A minibinder against ApaG, change by change

The starting design was a 72-residue minibinder that laid its third helix across a face of the protein ApaG formed mostly by strands. Every structure and effect on binding described here was computed, so each is a plausible guess rather than a measurement.

Target sequence: MESVLQKKLATFSSSTNGIDVSVVPEYLIEHSDPQTHQFVWAYHVAIKNSSNYTIQILSRHWKIADSNGLRQEIVGEGLVGRKPTLRPGETFDYSSGTPLKTPSGFMSGQFHAIAEACGRFTIEVPAFALDSPLTSEKIH

Starting binder: MIRISTRQYGELLVELVRQLGRDPTFAEMKAFTDARGIRVVADLEGDVENAPELSYLEPQELYFIELLKLRR

This is the structural model for those sequences.
């Protein structure tokens, strides 16, 4: 029965100048409380350098929206308190999370990076949906 | 104001789990650190290109980063 209810998590991907970003959002039922309008997701980020340059990620910009139109932004230096350097072929992974007041919403963003030969550039993070299973309860 | 590392923040999170008998919400963790006058600065020793000048993490991001380390 558990395996029948186990859902594959969606993967959202994009590539900018050979830098591949994928994000897997995951609704956290144990940390959510719909009765108090608390809906919580983890997001699992992987960044792969498929370019021929060594890069360093310097900062992040997140845009978060709920289904009522409430918007938030996070802008800051580093990525999880780090500025990872990625040689060609290397990958950096991390996970974080976000709450919403609604059972669904949306995130997008960008990373700012520097390459030894090319200076500064922006890496697009794919827009990804924050969906919860509670939004599909109408079947019954 | 008390400045602590991300490692020390994770230790405080464990302490609050102990006090509550469950994982705290972000709001509960924020109240816990605010009552103590705590500000977290990044402390990333032994990792790729982690500089001491790393900026202050947004509290929500930090909470989830550290919570997910404990639970997965």
């Amino acid at each position: 029965m558990e395996s029948v209810l186990q859902k594959k998590l969606a993967t959202f991907s994009s590539s900018t100048n050979g830098i591949d970003v994928s994000v897997v959002p995951e609704y956290l039922i144990e940390h959510s409380d719909p009765q108090t309008h608390q809906f919580v997701w983890a997001y699992h980020v992987a960044i792969k350098n498929s370019s021929n340059y060594t890069i360093q990620i310097l900062s992040r910009h997140w845009k978060i929206a709920d289904s009522n139109g409430l918007r938030q932004e996070i802008v800051g230096e580093g990525l999880v308190g780090r500025k990872p350097t990625l040689r060609p072929g290397e990958t950096f992974d991390y996970s974080s999370g976000t709450p919403l007041k609604t059972p669904s919403g949306f995130m997008s963003g960008q990373f700012h990076a520097i390459a030894e030969a090319c200076g500064r550039f922006t890496i697009e993070v794919p827009a990804f949906a924050l969906d919860s299973p509670l939004t599909s309860e109408k079947i019954h | 104001m008390i400045r602590i590392s991300t490692r020390q923040y994770g230790e405080l999170l464990v302490e609050l789990v102990r006090q509550l008998g469950r994982d705290p919400t972000f709001a509960e963790m924020k109240a816990f650190t605010d009552a103590r006058g705590i500000r977290v600065v990044a402390d990333l020793e032994g990792d790729v290109e982690n500089a001491p000048e790393l900026s202050y993490l947004e509290p929500q991001e930090l909470y989830f980063i550290e919570l997910l380390k404990l639970r997965r």

Along that helix, the binder's F64 lay against target V40 and the stretch from S96 to P99, I65 against V80 and S96, and L68 against A42, S95 and S96. The binder's E61 formed a salt bridge with target R60. From the binder's loops, L44 reached target G81 and R82, and D23 hydrogen-bonded to target H31. This design was the first running best, and each new design was made from the running best of its time.

With the running best as the baseline, E58N with L67H lowered predicted affinity sharply. Both positions lay in the binder's third helix, where E58 had touched target I74 and L67 had touched target H31. The new design could not be placed reliably on the target, so neither change could be blamed alone, and both were dropped.

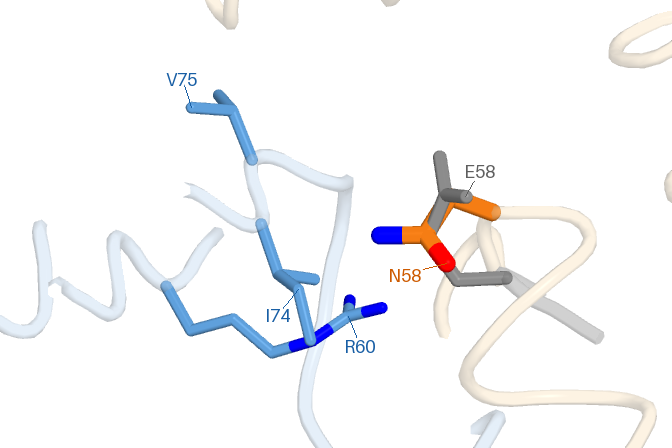
E58N beside target R60, I74 and V75, with the old side chain gray, the new one orange and target residues blue, as in all the close-ups. Each close-up shows one of several predicted models, with close polar atoms joined by dashes; the discussion ignores those that don't recur across predictions.

In terms of predicted binding, E49P with L57K made the binder far inferior to the running best. The binder's loop residue E49 had no lasting target contact, while L57, in the third helix, had rested on target V80 and G81. No trustworthy complex emerged. Lysine may have suited that nonpolar spot poorly, or proline may have distorted the loop.

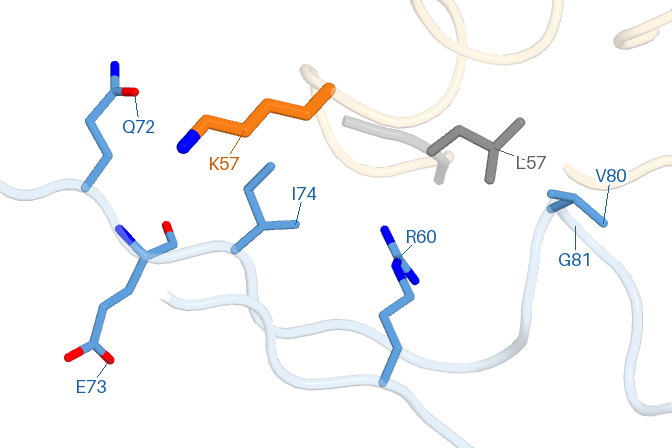
L57K laid onto the earlier design's pose, near target R60, I74, V80 and G81.

The computed outcome of D43A, E45D and E66Y was a strongly destabilized complex, with no dependable binding position. The binder's D43 and E45 flanked L44 in a loop, and E66 sat in the third helix. None had touched the target consistently, so the contacts did not explain the loss.

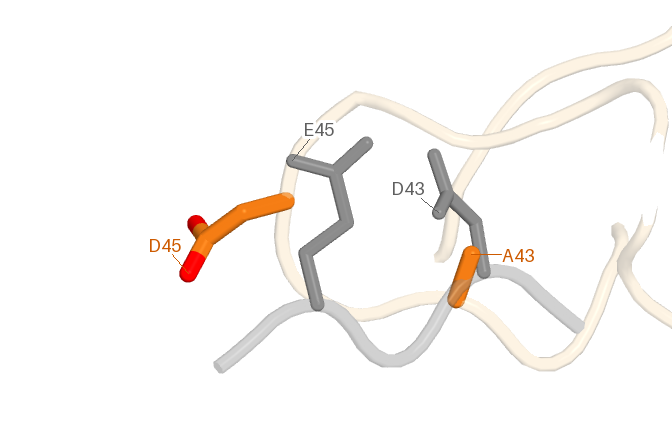
D43A and E45D laid onto the earlier design's pose, with no target residue close enough to draw.

Consider R72E, which tended to leave predicted binding alone. This was the binder's end residue, and neither arginine nor glutamate held a contact with the target, which probably explains why reversing the charge mattered so little. The starting design remained the running best.

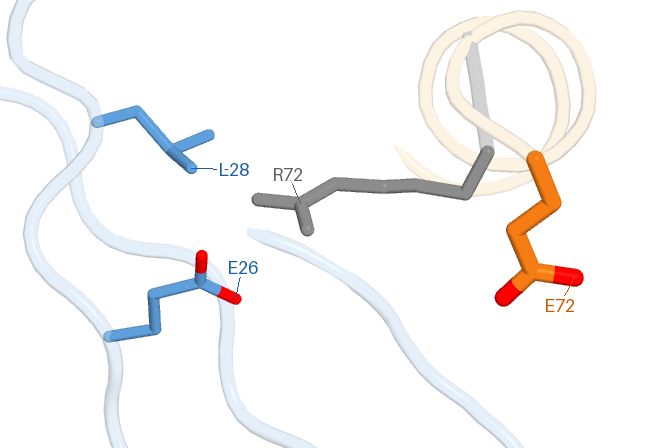
R72E with target E26 and L28.

Against the running best, L57D with F64Y raised predicted affinity. The binder shifted on the target. Its residue 57 left target V80 and G81, and as aspartate it hydrogen-bonded to target Q72 and touched I74. Binder Y64 kept the phenylalanine's contacts with target V40, S96, G97 and P99, though not T98.

Elsewhere, the binder's E58 and E61 moved off target I74, with E58 gaining a salt bridge to target R60 and E61 a hydrogen bond to target W62. Binder L44 also reached target K83. The gain may have come from this resettling, and this design alone could not divide the credit. Both changes were carried forward.

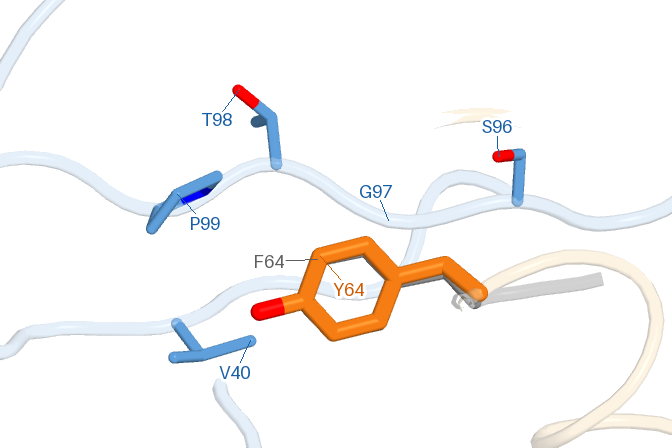
F64Y against target V40, S96, G97, T98 and P99.

For binding the target, L68N presumably made the binder much worse than the running best. The leucine, late in the binder's third helix, had covered target A42, S95 and S96, and with asparagine the binder's placement became uncertain. Such small target residues seem to leave a shallow surface that a nonpolar side chain covers better than a polar one.

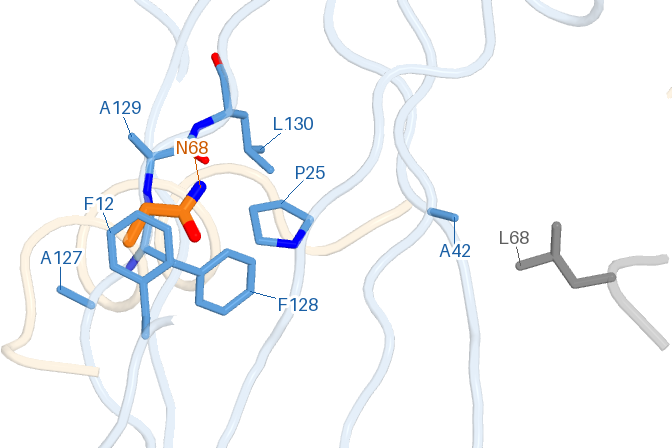
L68N laid onto the earlier design's pose, with target residues including F12, P25, A42 and F128.

The predicted outcome of Q60R was a more stable complex. This residue of the binder's third helix leaned on target P99 both before and after. The visible difference lay at binder L44, which traded its close fit against target G81 and K83 for a hydrogen bond between its backbone and that of G81. Arginine's long stem can lie well along a proline ring, but the contacts offered no clear cause. Q60R joined the running best.

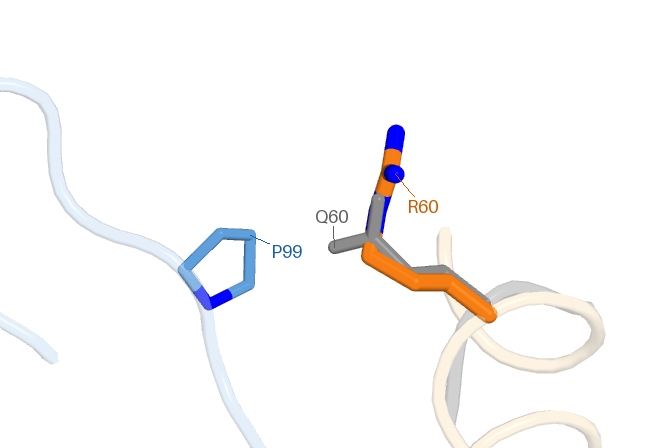
Q60R beside target P99.

Consider T6M with L44E, which tended to worsen predicted binding severely. T6, in the binder's first helix, had touched target V80, while L44 had bonded to the backbone of target G81 and lain along R82. No reliable arrangement was found afterward. Methionine may have crowded the target's loop, or glutamate may have replaced leucine poorly despite the arginine nearby.

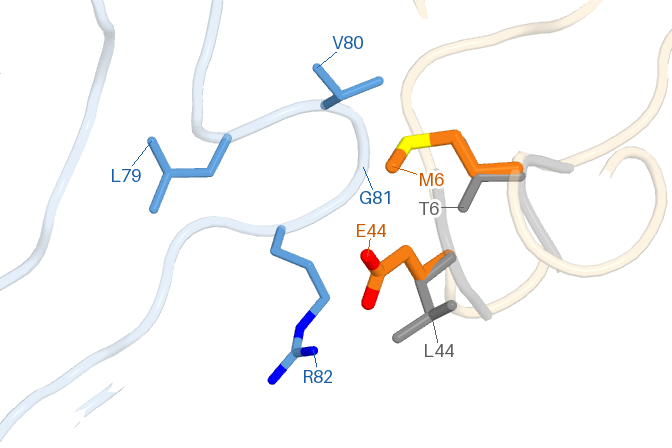
L44E and T6M laid onto the earlier design's pose, near target L79, V80, G81 and R82.

Relative to the running best, A42P with D57K lowered predicted affinity greatly. The binder's loop residue A42 had only grazed target G81, and D57 had sat against target I74. The complex was again too uncertain to read. Lysine at 57 had now appeared in two poor designs, perhaps because it brought positive charge toward target R60, but each also carried a new proline.

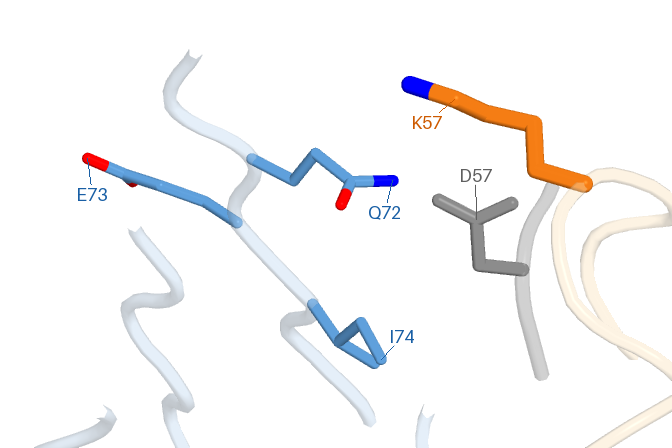
D57K laid onto the earlier design's pose, near target Q72, E73 and I74.

In modelled binding, L44D with I65Y left the binder far inferior to the running best. Aspartate at binder position 44 lost the leucine's hold on target G81 and R82. In the third helix, tyrosine at 65 kept the isoleucine's contacts with target V80 and Y94 but not S96, and binder L54 and E61 came away from V80. The detached loop was a plausible cause, although the two changes were confounded here.

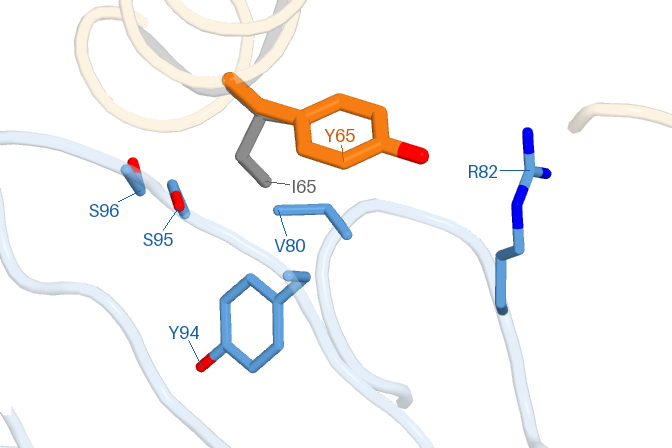
I65Y among target V80, R82, Y94, S95 and S96.

The expected outcome of Y64F was a much less stable complex. Binder Y64 had touched target V40, S96 and G97, whereas phenylalanine lost S96 and picked up T98 and P99. Binder L44 regained target K83, but binder L54 and E61 left target V80, and binder E58 fitted less closely against target R60.

Because this change stood alone, it showed that the tyrosine mattered in this background. No hydrogen bond from its hydroxyl to the target was evident, so it may have helped by influencing how the helix sat.

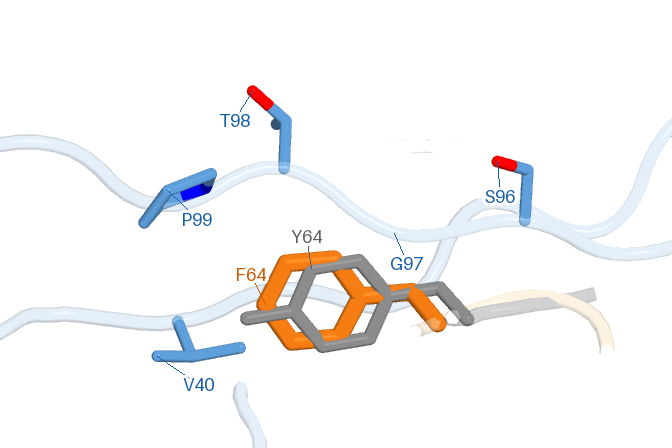
Y64F against target V40, S96, G97, T98 and P99.

Consider L68E, which tended to worsen predicted binding. The binder's glutamate still covered target A42, S95 and S96, but it put a negative charge close to target E26, a likely source of repulsion. Neutral asparagine had fared worse still, so charge could not be the whole story at this position. Both substitutes were consistent with a preference for a nonpolar side chain.

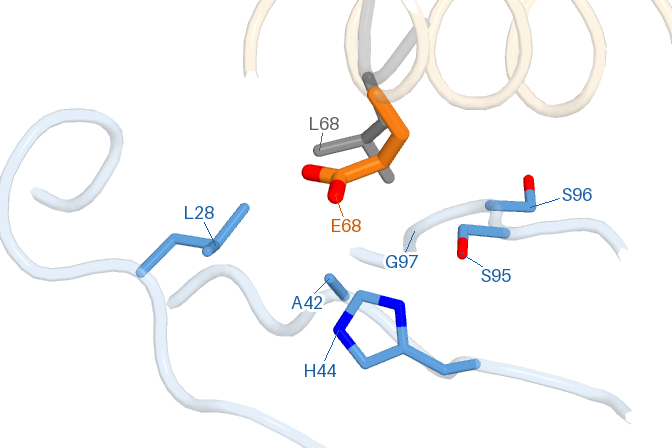
L68E near target L28, A42, H44, S95, S96 and G97.

With the running best as the baseline, D57L, P59L and R72Q together raised predicted affinity greatly. The binder's restored L57 lay against target Q72 as well as I74, where aspartate had by then touched only I74. Binder positions 59 and 72 made no steady target contact before or after. Binder L44 gave up its backbone hydrogen bond and settled against target E77, G81 and K83.

Leucine plausibly suited the nonpolar I74, and removing a proline may have steadied the third helix, but no design separated these effects. All three changes were carried forward.

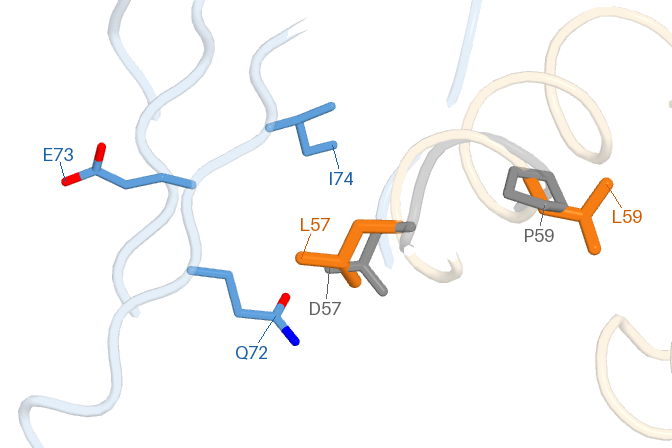
D57L and P59L near target Q72, E73 and I74.

In terms of binding the target, E58D, E61D and R71T presumably made the binder far inferior to the running best. All lay in the third helix. Both shorter acids kept their salt bridges to target R60, but the binder shifted. Its D58 hydrogen-bonded to the backbone of target V80 and G81, while D61 bonded to target S96 and lost W62, I74 and V80. Binder T71 touched target H31 in place of the arginine's salt bridge to target E26.

The binder's own R60 gained hydrogen bonds to target G97 and T98, yet its L44 lost target E77, G81 and R82. The new bonds apparently did not repay the lost contacts.

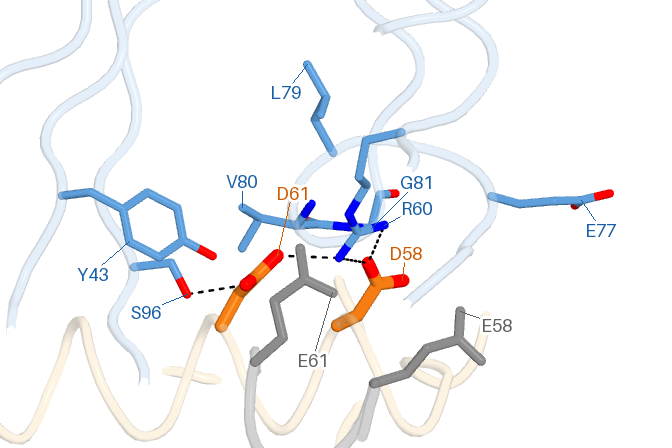
E61D and E58D near target R60, V80, G81 and S96.

The computed outcome of I65Y was an essentially unchanged complex stability. As before, the binder's tyrosine touched target V80 and Y94 but not S96. Binder T6 gained contact with target G81, while binder L62 left target V80. This tolerance pointed to L44D as the likelier cause of the earlier loss, although the background had changed since. Isoleucine was retained.

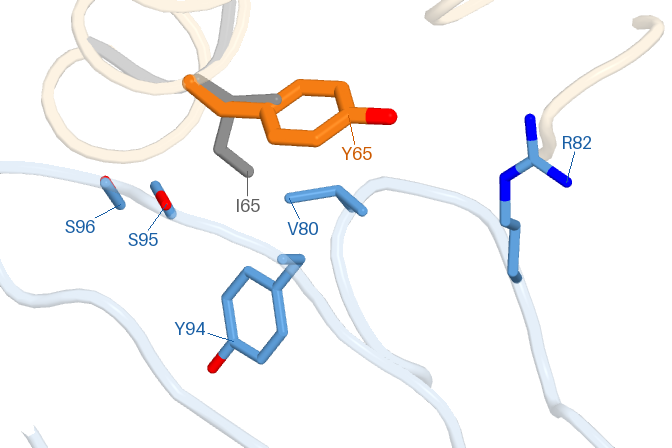
I65Y with target V80, R82, Y94, S95 and S96.

Consider L54F, L62G and L68E, which tended to worsen predicted binding drastically. The binder's loop residue L54 had brushed target V80, its helical L62 had rested on the same valine, and L68 had covered target A42, S95 and S96. No credible pose remained. L68E had already been unfavorable alone, and glycine probably added to the cost by removing a side chain and loosening the helix.

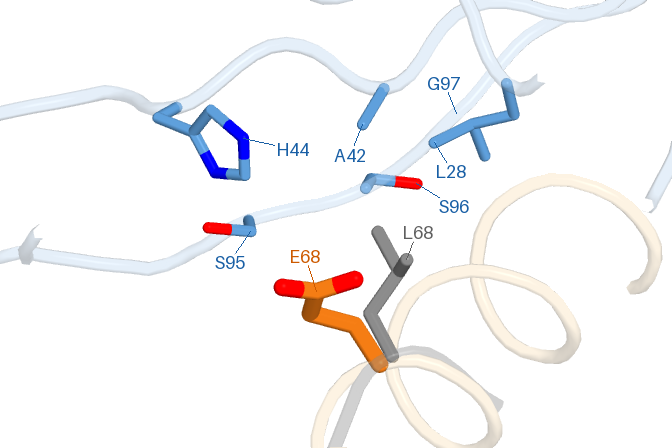
L68E laid onto the earlier design's pose, near target L28, A42, S95 and S96.

The overall best was the design that introduced D57L, P59L and R72Q. It was predicted to bind far better than the start, with a confidently modelled interface. With L57 restored, its net changes were P59L, Q60R, F64Y and R72Q.

Final binder: MIRISTRQYGELLVELVRQLGRDPTFAEMKAFTDARGIRVVADLEGDVENAPELSYLELRELYYIELLKLRQ

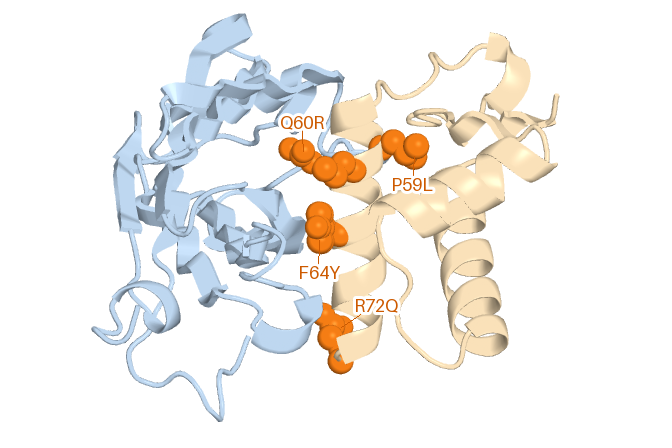
The whole final complex, with the target pale blue, the binder pale orange and the side chains that differ from the start as orange spheres.

The predictions favor a binder whose helix covers the target's strands with largely nonpolar side chains. The clearest preferences are tyrosine at binder position 64, over target V40, S96, G97 and P99, and leucine at 68, over target A42, S95 and S96. Arginine is favored over glutamine at binder 60, beside target P99, and binder 65 accepts isoleucine or tyrosine against target V80 and Y94.

Less directly, the predictions favor leucine at binder 44 along target G81 to K83, at 57 against target I74, and at 62 against target V80. They also support keeping binder E58 and E61 paired with target R60, binder R71 with target E26, and binder D23 and L67 beside target H31. They argue against asparagine or glutamate at binder 68 and phenylalanine at 64. On the weaker evidence of combined changes, they also discourage acids at binder 44, lysine at 57, glycine at 62 and shorter acids at 58 and 61.